# Designing a minibinder against 2-(R)-hydroxypropyl-CoM dehydrogenase

The target was 2-(R)-hydroxypropyl-CoM dehydrogenase from Actinomycetes. The site was a largely helical surface formed by the C-terminal part of its chain.

Target sequence: MTKTALVTGAASGMGRMVAQRLAAAGYTVAALDLNGEGLAETARRSPNMHTYTCDVSDTDQVFAVVEKVRAELGTLDHVVHAAGMCHVHASALDHDVAQIRKMMDVNYIGTVNMCQAIIPAMKQARTGTMVLFASVAGWLPSPGMAGYSASKFAVVGFVESLSYELRDSGVRLLALCPPMVETPFLDKVREENASVLGGAGGMSPEGVVDALEQALAKPTNPLFVFPGQAKPTYYARRFIPGTLRKLVASKVKPVD

Starting binder, a helical protein of 63 residues: PTDDEILTDVLVKLIYGLAKADDDGDPAQMRRTIDAIYITKAIQAAGDEEAEKALALMNRVLN

Predicted starting complex, target first:
Amino acid sequence: MTKTALVTGAASGMGRMVAQRLAAAGYTVAALDLNGEGLAETARRSPNMHTYTCDVSDTDQVFAVVEKVRAELGTLDHVVHAAGMCHVHASALDHDVAQIRKMMDVNYIGTVNMCQAIIPAMKQARTGTMVLFASVAGWLPSPGMAGYSASKFAVVGFVESLSYELRDSGVRLLALCPPMVETPFLDKVREENASVLGGAGGMSPEGVVDALEQALAKPTNPLFVFPGQAKPTYYARRFIPGTLRKLVASKVKPVD
Amino acid sequence: PTDDEILTDVLVKLIYGLAKADDDGDPAQMRRTIDAIYITKAIQAAGDEEAEKALALMNRVLN
Repeated sequence: MTKTALVTGAASGMGRMVAQRLAAAGYTVAALDLNGEGLAETARRSPNMHTYTCDVSDTDQVFAVVEKVRAELGTLDHVVHAAGMCHVHASALDHDVAQIRKMMDVNYIGTVNMCQAIIPAMKQARTGTMVLFASVAGWLPSPGMAGYSASKFAVVGFVESLSYELRDSGVRLLALCPPMVETPFLDKVREENASVLGGAGGMSPEGVVDALEQALAKPTNPLFVFPGQAKPTYYARRFIPGTLRKLVASKVKPVD
Repeated sequence: PTDDEILTDVLVKLIYGLAKADDDGDPAQMRRTIDAIYITKAIQAAGDEEAEKALALMNRVLN
């Protein structure tokens, strides 16, 4: 039985890996990205992968491309929205506002566009899986990442609100939350568990995708999937925010 | 270490315990851990003498 998947952000990174793994698992895959050369590379050895250029921040383009995918490949059974952008570290007071706006358009509005284009048909059919890439940055802001963190806070807020609307709908919703690089809270955890964890830094793209697959293999899932050591940061932000702020502040050098 | 530093370390450990209880699918253990977090925060807000009394009580509750 052939199923159809759609993956955004498929030209590189974790999105490429998800697209290629779904193709290897027998899905017909729609691979979406802005980067046509990257999409061609993703699809190079996968005859069941079909590429579509799409800017997820462009609402009309998203609706048009999703309808084209449905017309050409059929009903979307499994969607992974991995498209997103980040920036290098920048002071919140010096960061180019146009770059901040673009991050909101890609990360937040792009998530809204994909959900609006895809989920209504899944609700009507009472079946389908929607995976959204969130981030630890959606609840754990860090210095130098204010614009990125704000965009991911918006994604988390949207996804939590949407999950109430999808209760008993037959639609399976997951927010995959890869950890941010090198938070002071996670540094303390690594120091206490270094011998067990092997001392390595952040999580690999393979590890993140493995965590997603493990969650999807279970008959039920929580809304959030926390690869690696991300879950403690989620609970720290909610239950000990003052302590968390002190710990972050104690590890950060002043910005000039 | 100070009483405040000790209680901060306890809070961090309780947060990891909460994450583990969630991973284990154990809502009763999650609730007990959340209660312990709030008790520890209340102890941390008290003065040094009250913190010592509350740490002794907390050890009895958690054991």

Initially, the binder's first helix lay against target residues K231, P232, Y235, A236, F239 and I240, while its second helix also met F239. Throughout, residues numbered up to 63 are the binder's, and higher numbers are the target's. All structures and effects on binding were computed rather than measured.

## Round 1: D9Q and A19Y

Both changes fell in helix 1, where D9 had no lasting target contact and A19 rested against K231 and P232. Predicted affinity decreased sharply, and the binder could not be placed reliably. Tyrosine probably overfilled the space that held alanine's methyl group, although D9Q may have contributed.

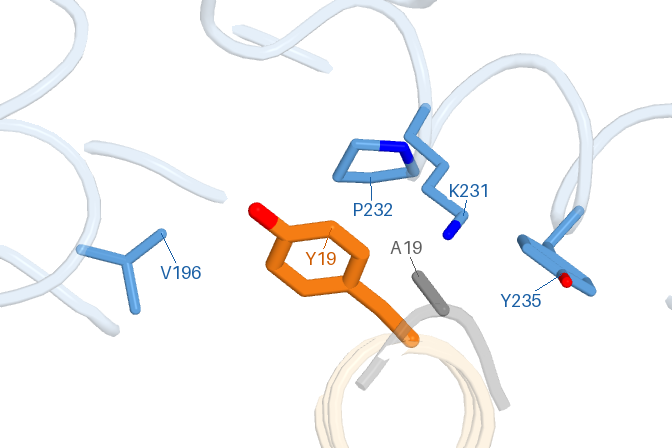
A19Y near target K231, P232 and Y235, with the old side chain gray, the new one orange and the target's residues blue. Each close-up shows one of several predicted models, with close polar atoms joined by dashes; the discussion ignores those that don't recur across predictions.

## Round 2: Q44W

Q44, in helix 2, only grazed target T243. With tryptophan there, predicted binding was essentially unchanged. The larger ring also just brushed T243, apparently burying little useful surface.

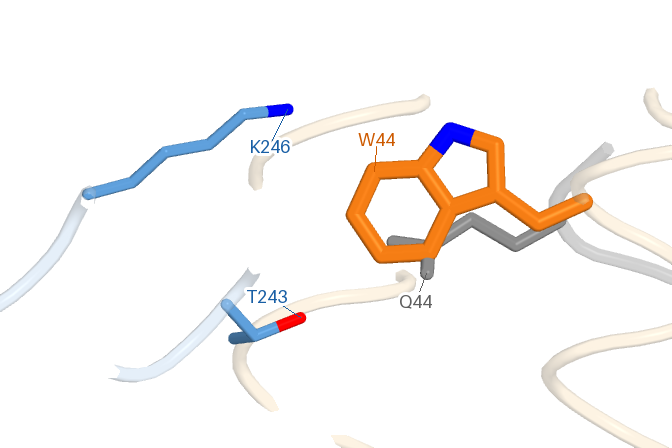
Q44W with target T243 and K246.

## Round 3: E50A

E50, in helix 3, made no consistent contact with the target. Trimming it to alanine left predicted affinity about level. A50 likewise stayed out of the interface.

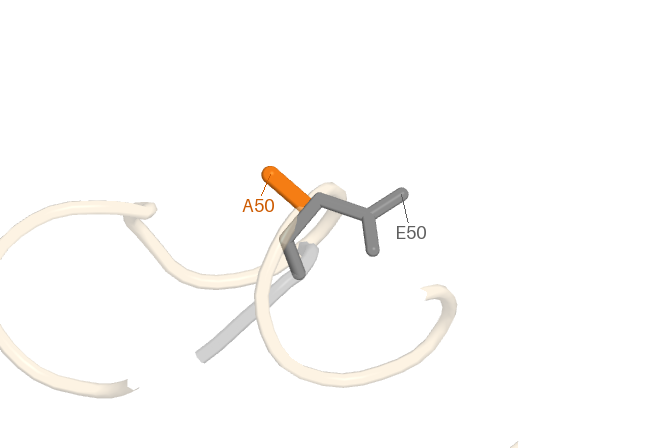
E50A, with the old binder overlaid on the new pose and no target residue nearby.

## Round 4: D9K

This change reversed the charge of D9, which lacked a regular target partner. The variant was predicted to bind about as tightly as the template, still the starting design. Lysine found no partner either.

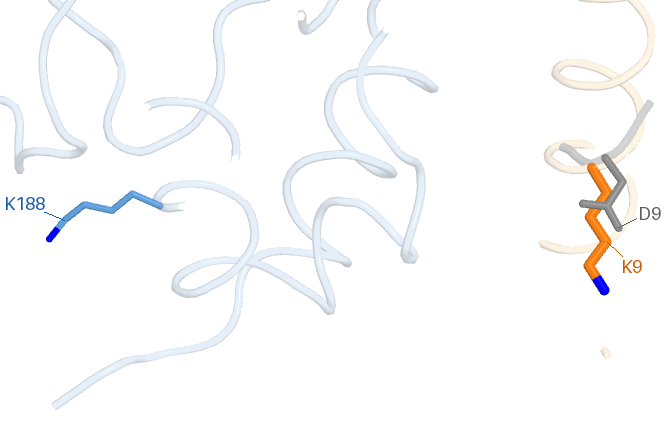
D9K with target K188.

## Round 5: L18I and K41R

L18 in helix 1 lay against Y235 and F239, and K41 in helix 2 hydrogen-bonded to the F239 backbone. Predicted binding was weaker. Both replacements kept those contacts, and binder I37 even reached F239, so the contacts do not explain the loss.

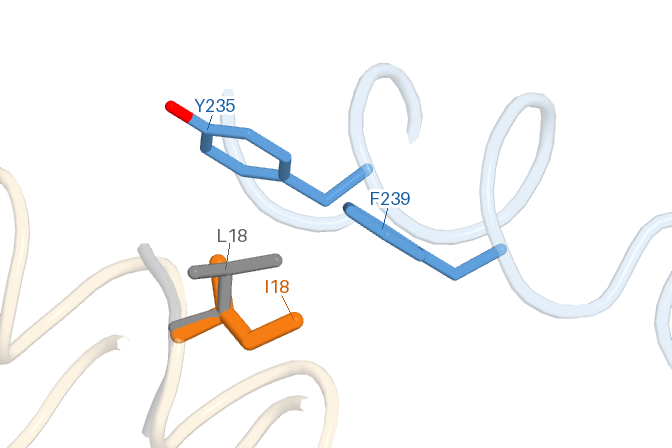
L18I beside target Y235 and F239.

## Round 6: P27K

P27, in helix 2, sat outside the interface. Lysine made no appreciable difference to predicted affinity and did not engage the target.

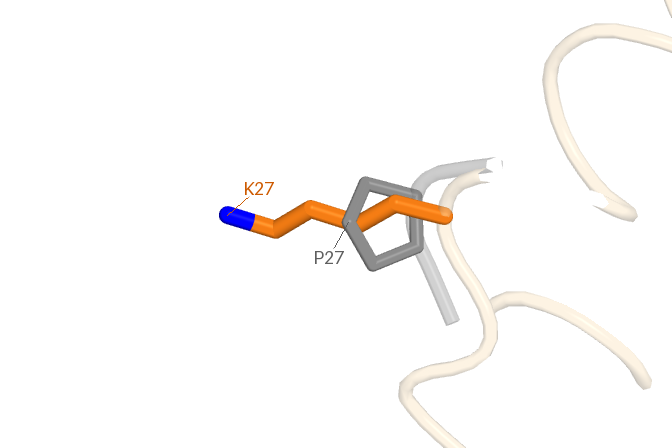
P27K, with no target residue close enough to show.

## Round 7: A19G

This change removed the methyl group that A19 placed against K231 and P232. The result was expected to be a weaker binder. Glycine only skimmed K231 and Y235, suggesting lost packing, and its flexibility may also have loosened helix 1.

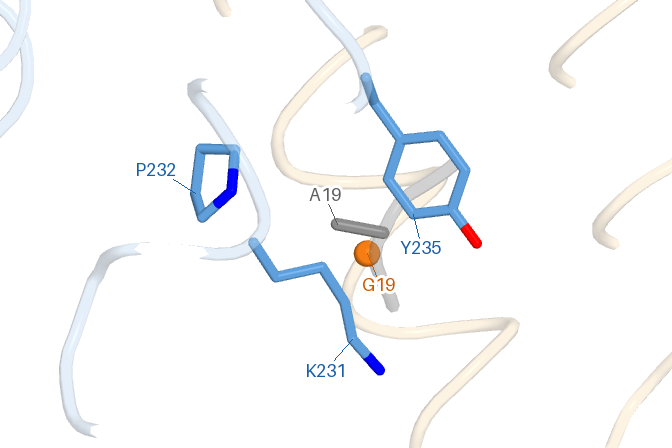
A19G with target K231, P232 and Y235.

## Round 8: V12F and D22Y

In helix 1, V12 lightly touched L247, while D22 nestled against K231 and Y235, forming a salt bridge with the first and a hydrogen bond with the second. Predicted binding was far weaker, with no dependable pose. Tyrosine cannot replace the carboxylate's charge, a plausible cause, but the added bulk at either position could also have mattered.

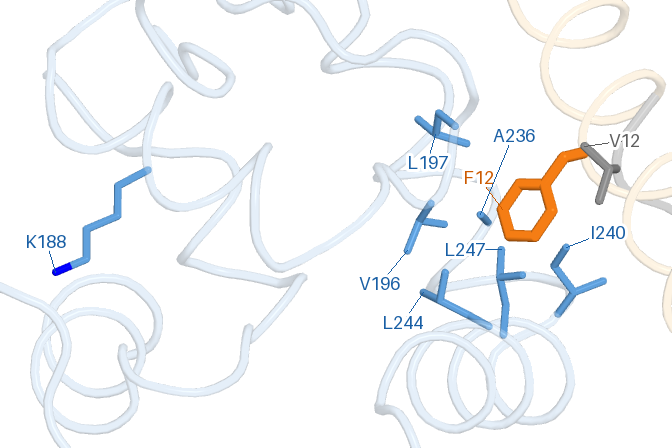
V12F among target residues including L197, I240, L244 and L247.

## Round 9: D9E and L11A

D9 had no steady partner, whereas L11, also in helix 1, leaned on I240. Predicted affinity decreased. E9 remained unengaged, A11 scarcely reached I240, and binder K41 moved its hydrogen bond from the F239 backbone to T243. Lost hydrophobic packing at position 11 seems the likelier cause, though it was not tested alone.

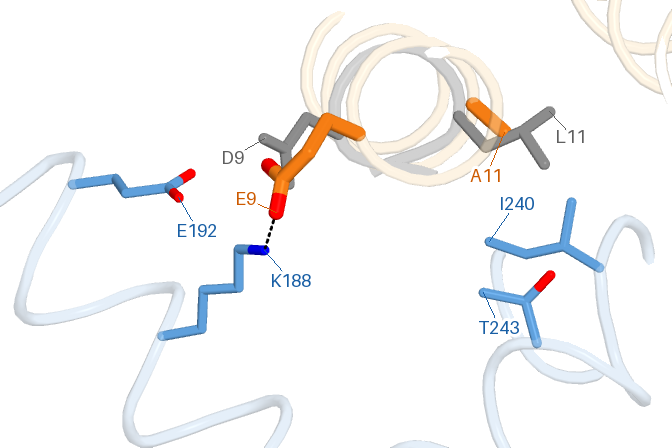
L11A and D9E with target K188, E192, I240 and T243.

## Round 10: L55R

L55, in helix 3, had no persistent target contact. The arginine variant was predicted to bind more tightly and became the template. R55 made no such contact either, so direct interactions do not account for the gain.

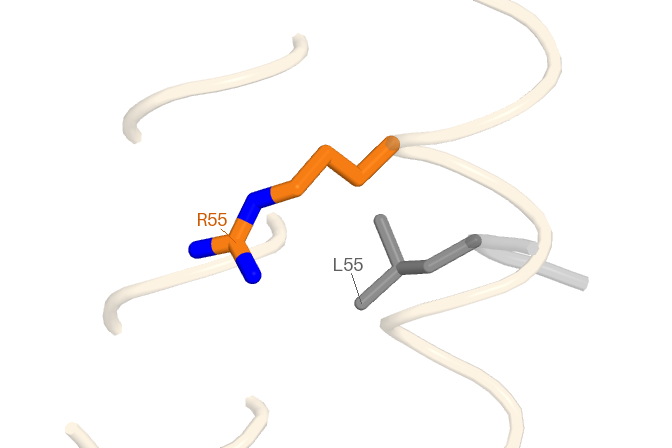
L55R, with the old binder overlaid on the new pose and no target residue nearby.

## Round 11: Q44W and E50A

These changes returned together on the template carrying R55, where Q44 grazed T243 and K246 and E50 lay off the interface. Predicted affinity increased, and both were carried forward.

W44 still only brushed T243, and A50 stayed unengaged. Elsewhere, binder I37 settled against F239 and K41 against I240, while binder D4 lost a salt bridge to K246. Helix 2 may have seated more closely. Each change had been neutral on the starting design, so the gain may depend on their pairing, on R55, or on both.

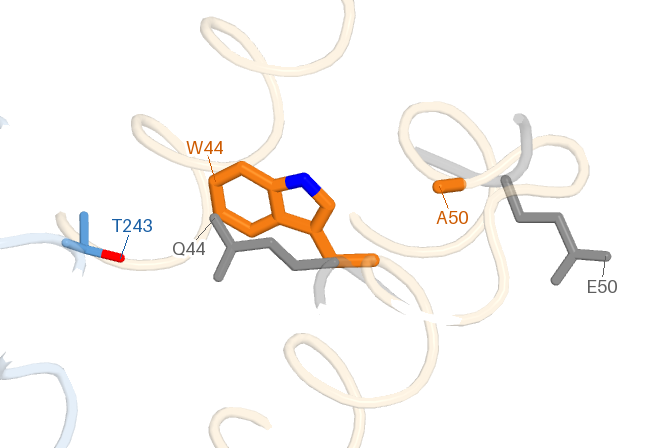
Q44W and E50A with target T243, the old binder overlaid on the new pose.

## Round 12: D9W and K13A

In helix 1 of the new template, D9 sat near the like-charged E192, and K13 lay against N193. The variant was predicted to bind much more weakly. W9 rested on E192, but A13 lost N193 and binder K41 no longer packed against I240. Losing the lysine's contact may have outweighed any relief of charge repulsion, though tryptophan could share the blame.

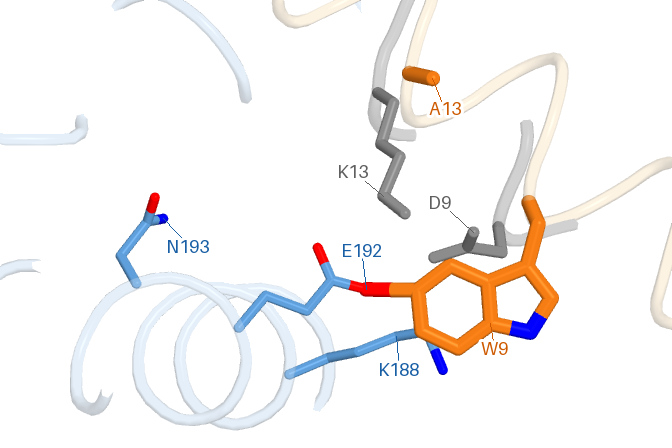
D9W and K13A with target K188, E192 and N193.

## Round 13: A19L and M30L

A19 sat against K231 and P232, and M30 in helix 2 just reached Y235. Predicted affinity decreased steeply, and no convincing complex emerged. As with tyrosine earlier, crowding at position 19 is a reasonable inference, but a second change again prevents a firm assignment.

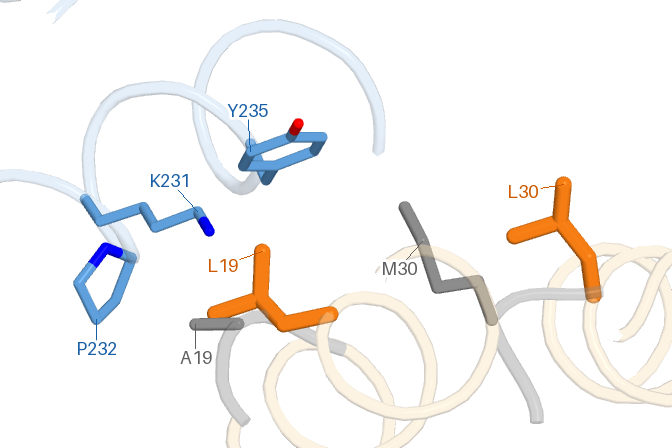
A19L and M30L with target K231, P232 and Y235.

## Round 14: T33I

T33, in helix 2, had no regular target partner. Predicted binding held about steady with isoleucine, whose extra hydrophobic surface found nothing on the target to cover.

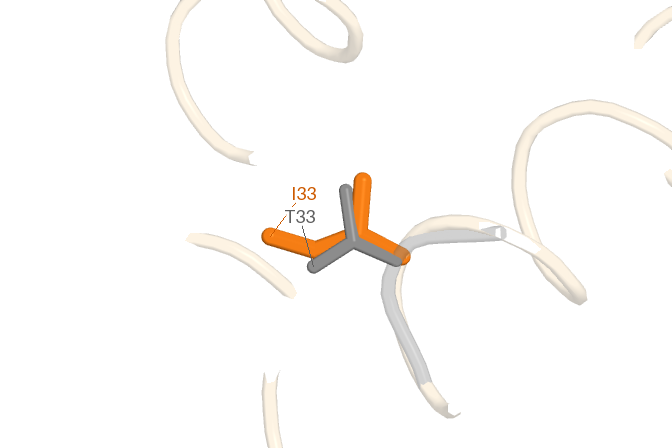
T33I, with no target residue in range.

## Round 15: I6V and T33I

Neither I6 in helix 1 nor T33 in helix 2 engaged the target. Changing both left predicted affinity much the same. The replacements also stayed clear of the interface and were not kept.

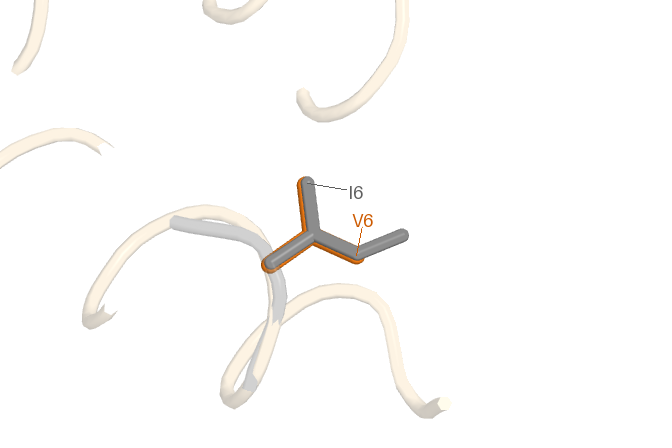
I6V, with no target residue near enough to draw.

## Round 16: K13L

Here K13, which lay against N193, was changed alone. Predicted binding was far weaker. Leucine did not hold the N193 contact, and binder K41 again came away from I240. The parallel with round 12 suggests that lysine's reach and polar tip suit this polar neighborhood and help position the binder.

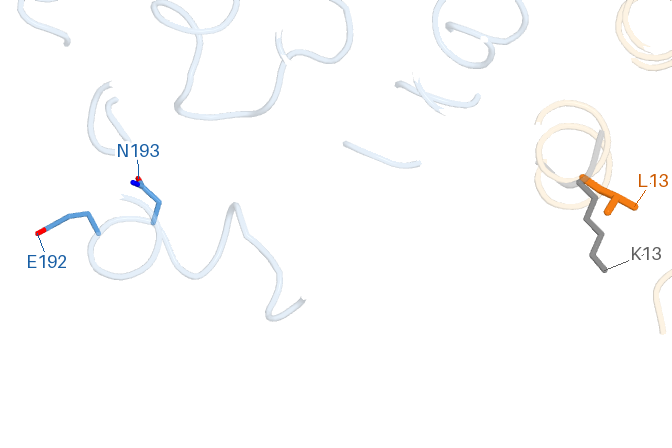
K13L with target E192 and N193.

## Round 17: I15M and D22W

In helix 1, I15 fitted among P232, Y235, A236 and I240, while D22 held its salt bridge to K231 and hydrogen bond to Y235. The variant was expected to be a much weaker binder and had no trustworthy pose. Replacing the carboxylate with an aromatic ring may again have been costly, though flexible methionine might also fill the hydrophobic patch less well.

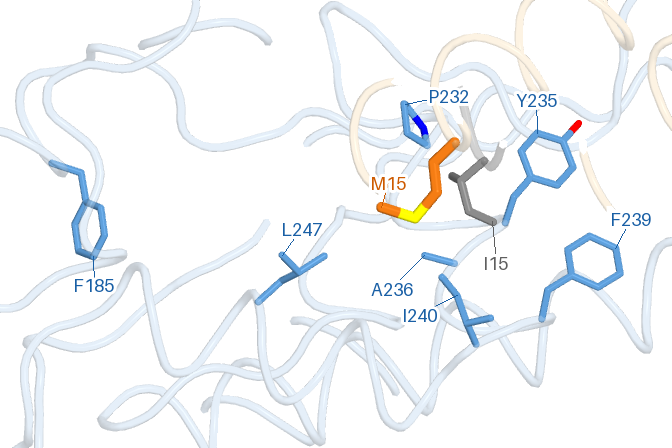
I15M among target residues including P232, Y235, A236 and I240.

## Round 18: V12F and M30V

In this template, V12 lay against F185 and V189, and M30 grazed Y235. Predicted affinity decreased greatly. F12 kept F185 but traded V189 for I240, T243, L244 and L247, while V30 lost touch with the target. Binder D22 also stopped packing against K231, and K41 against I240. The ring may have wedged the surfaces apart, although V12F was never tried alone.

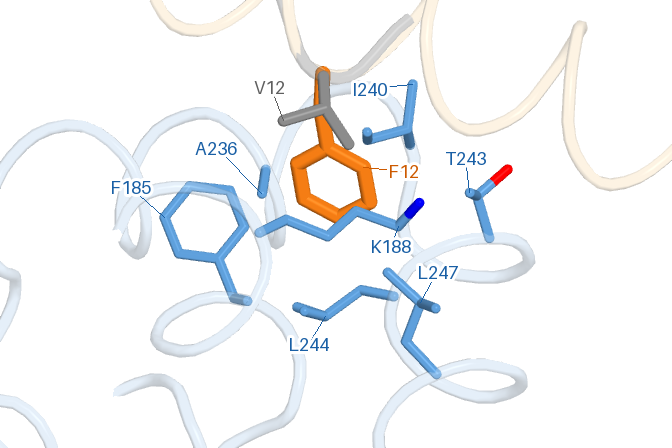
V12F among target residues including F185, I240, T243, L244 and L247.

## The final design

The best design was the template from round 11, carrying Q44W, E50A and L55R. It was predicted to bind far more tightly than the start, with a confidently modelled interface, although none of the new side chains made substantial target contact.

Final sequence: PTDDEILTDVLVKLIYGLAKADDDGDPAQMRRTIDAIYITKAIWAAGDEAAEKARALMNRVLN

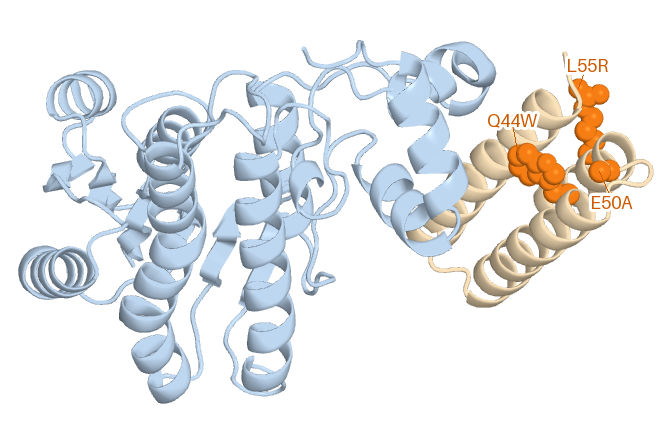
The final complex, with the target pale blue, the binder pale orange and the side chains that differ from the start as orange spheres.

## What this target wants from a binder

The predictions favor a hydrophobic face on helix 1, with L11 against I240, I15 among P232, Y235, A236 and I240, and L18 against Y235 and F239. V12 and Y16 extend that face onto F185 and V189. From helix 2, I34, I37 and Y38 gather around F239, while K41 hydrogen-bonds to its backbone and lies against I240.

Around this core, they favor acidic D22 and D23 opposite K231, a long polar lysine at position 13 against N193, and alanine at position 19. They argue against glycine at 19 and leucine at 13. Less directly, since the changes came in pairs, they also disfavor bulky residues at 12 or 19, aromatics at 22, a shortened side chain at 11, and L18I combined with K41R. The predicted gains came from keeping the core side chains while changing positions at the rim of the interface or beyond it.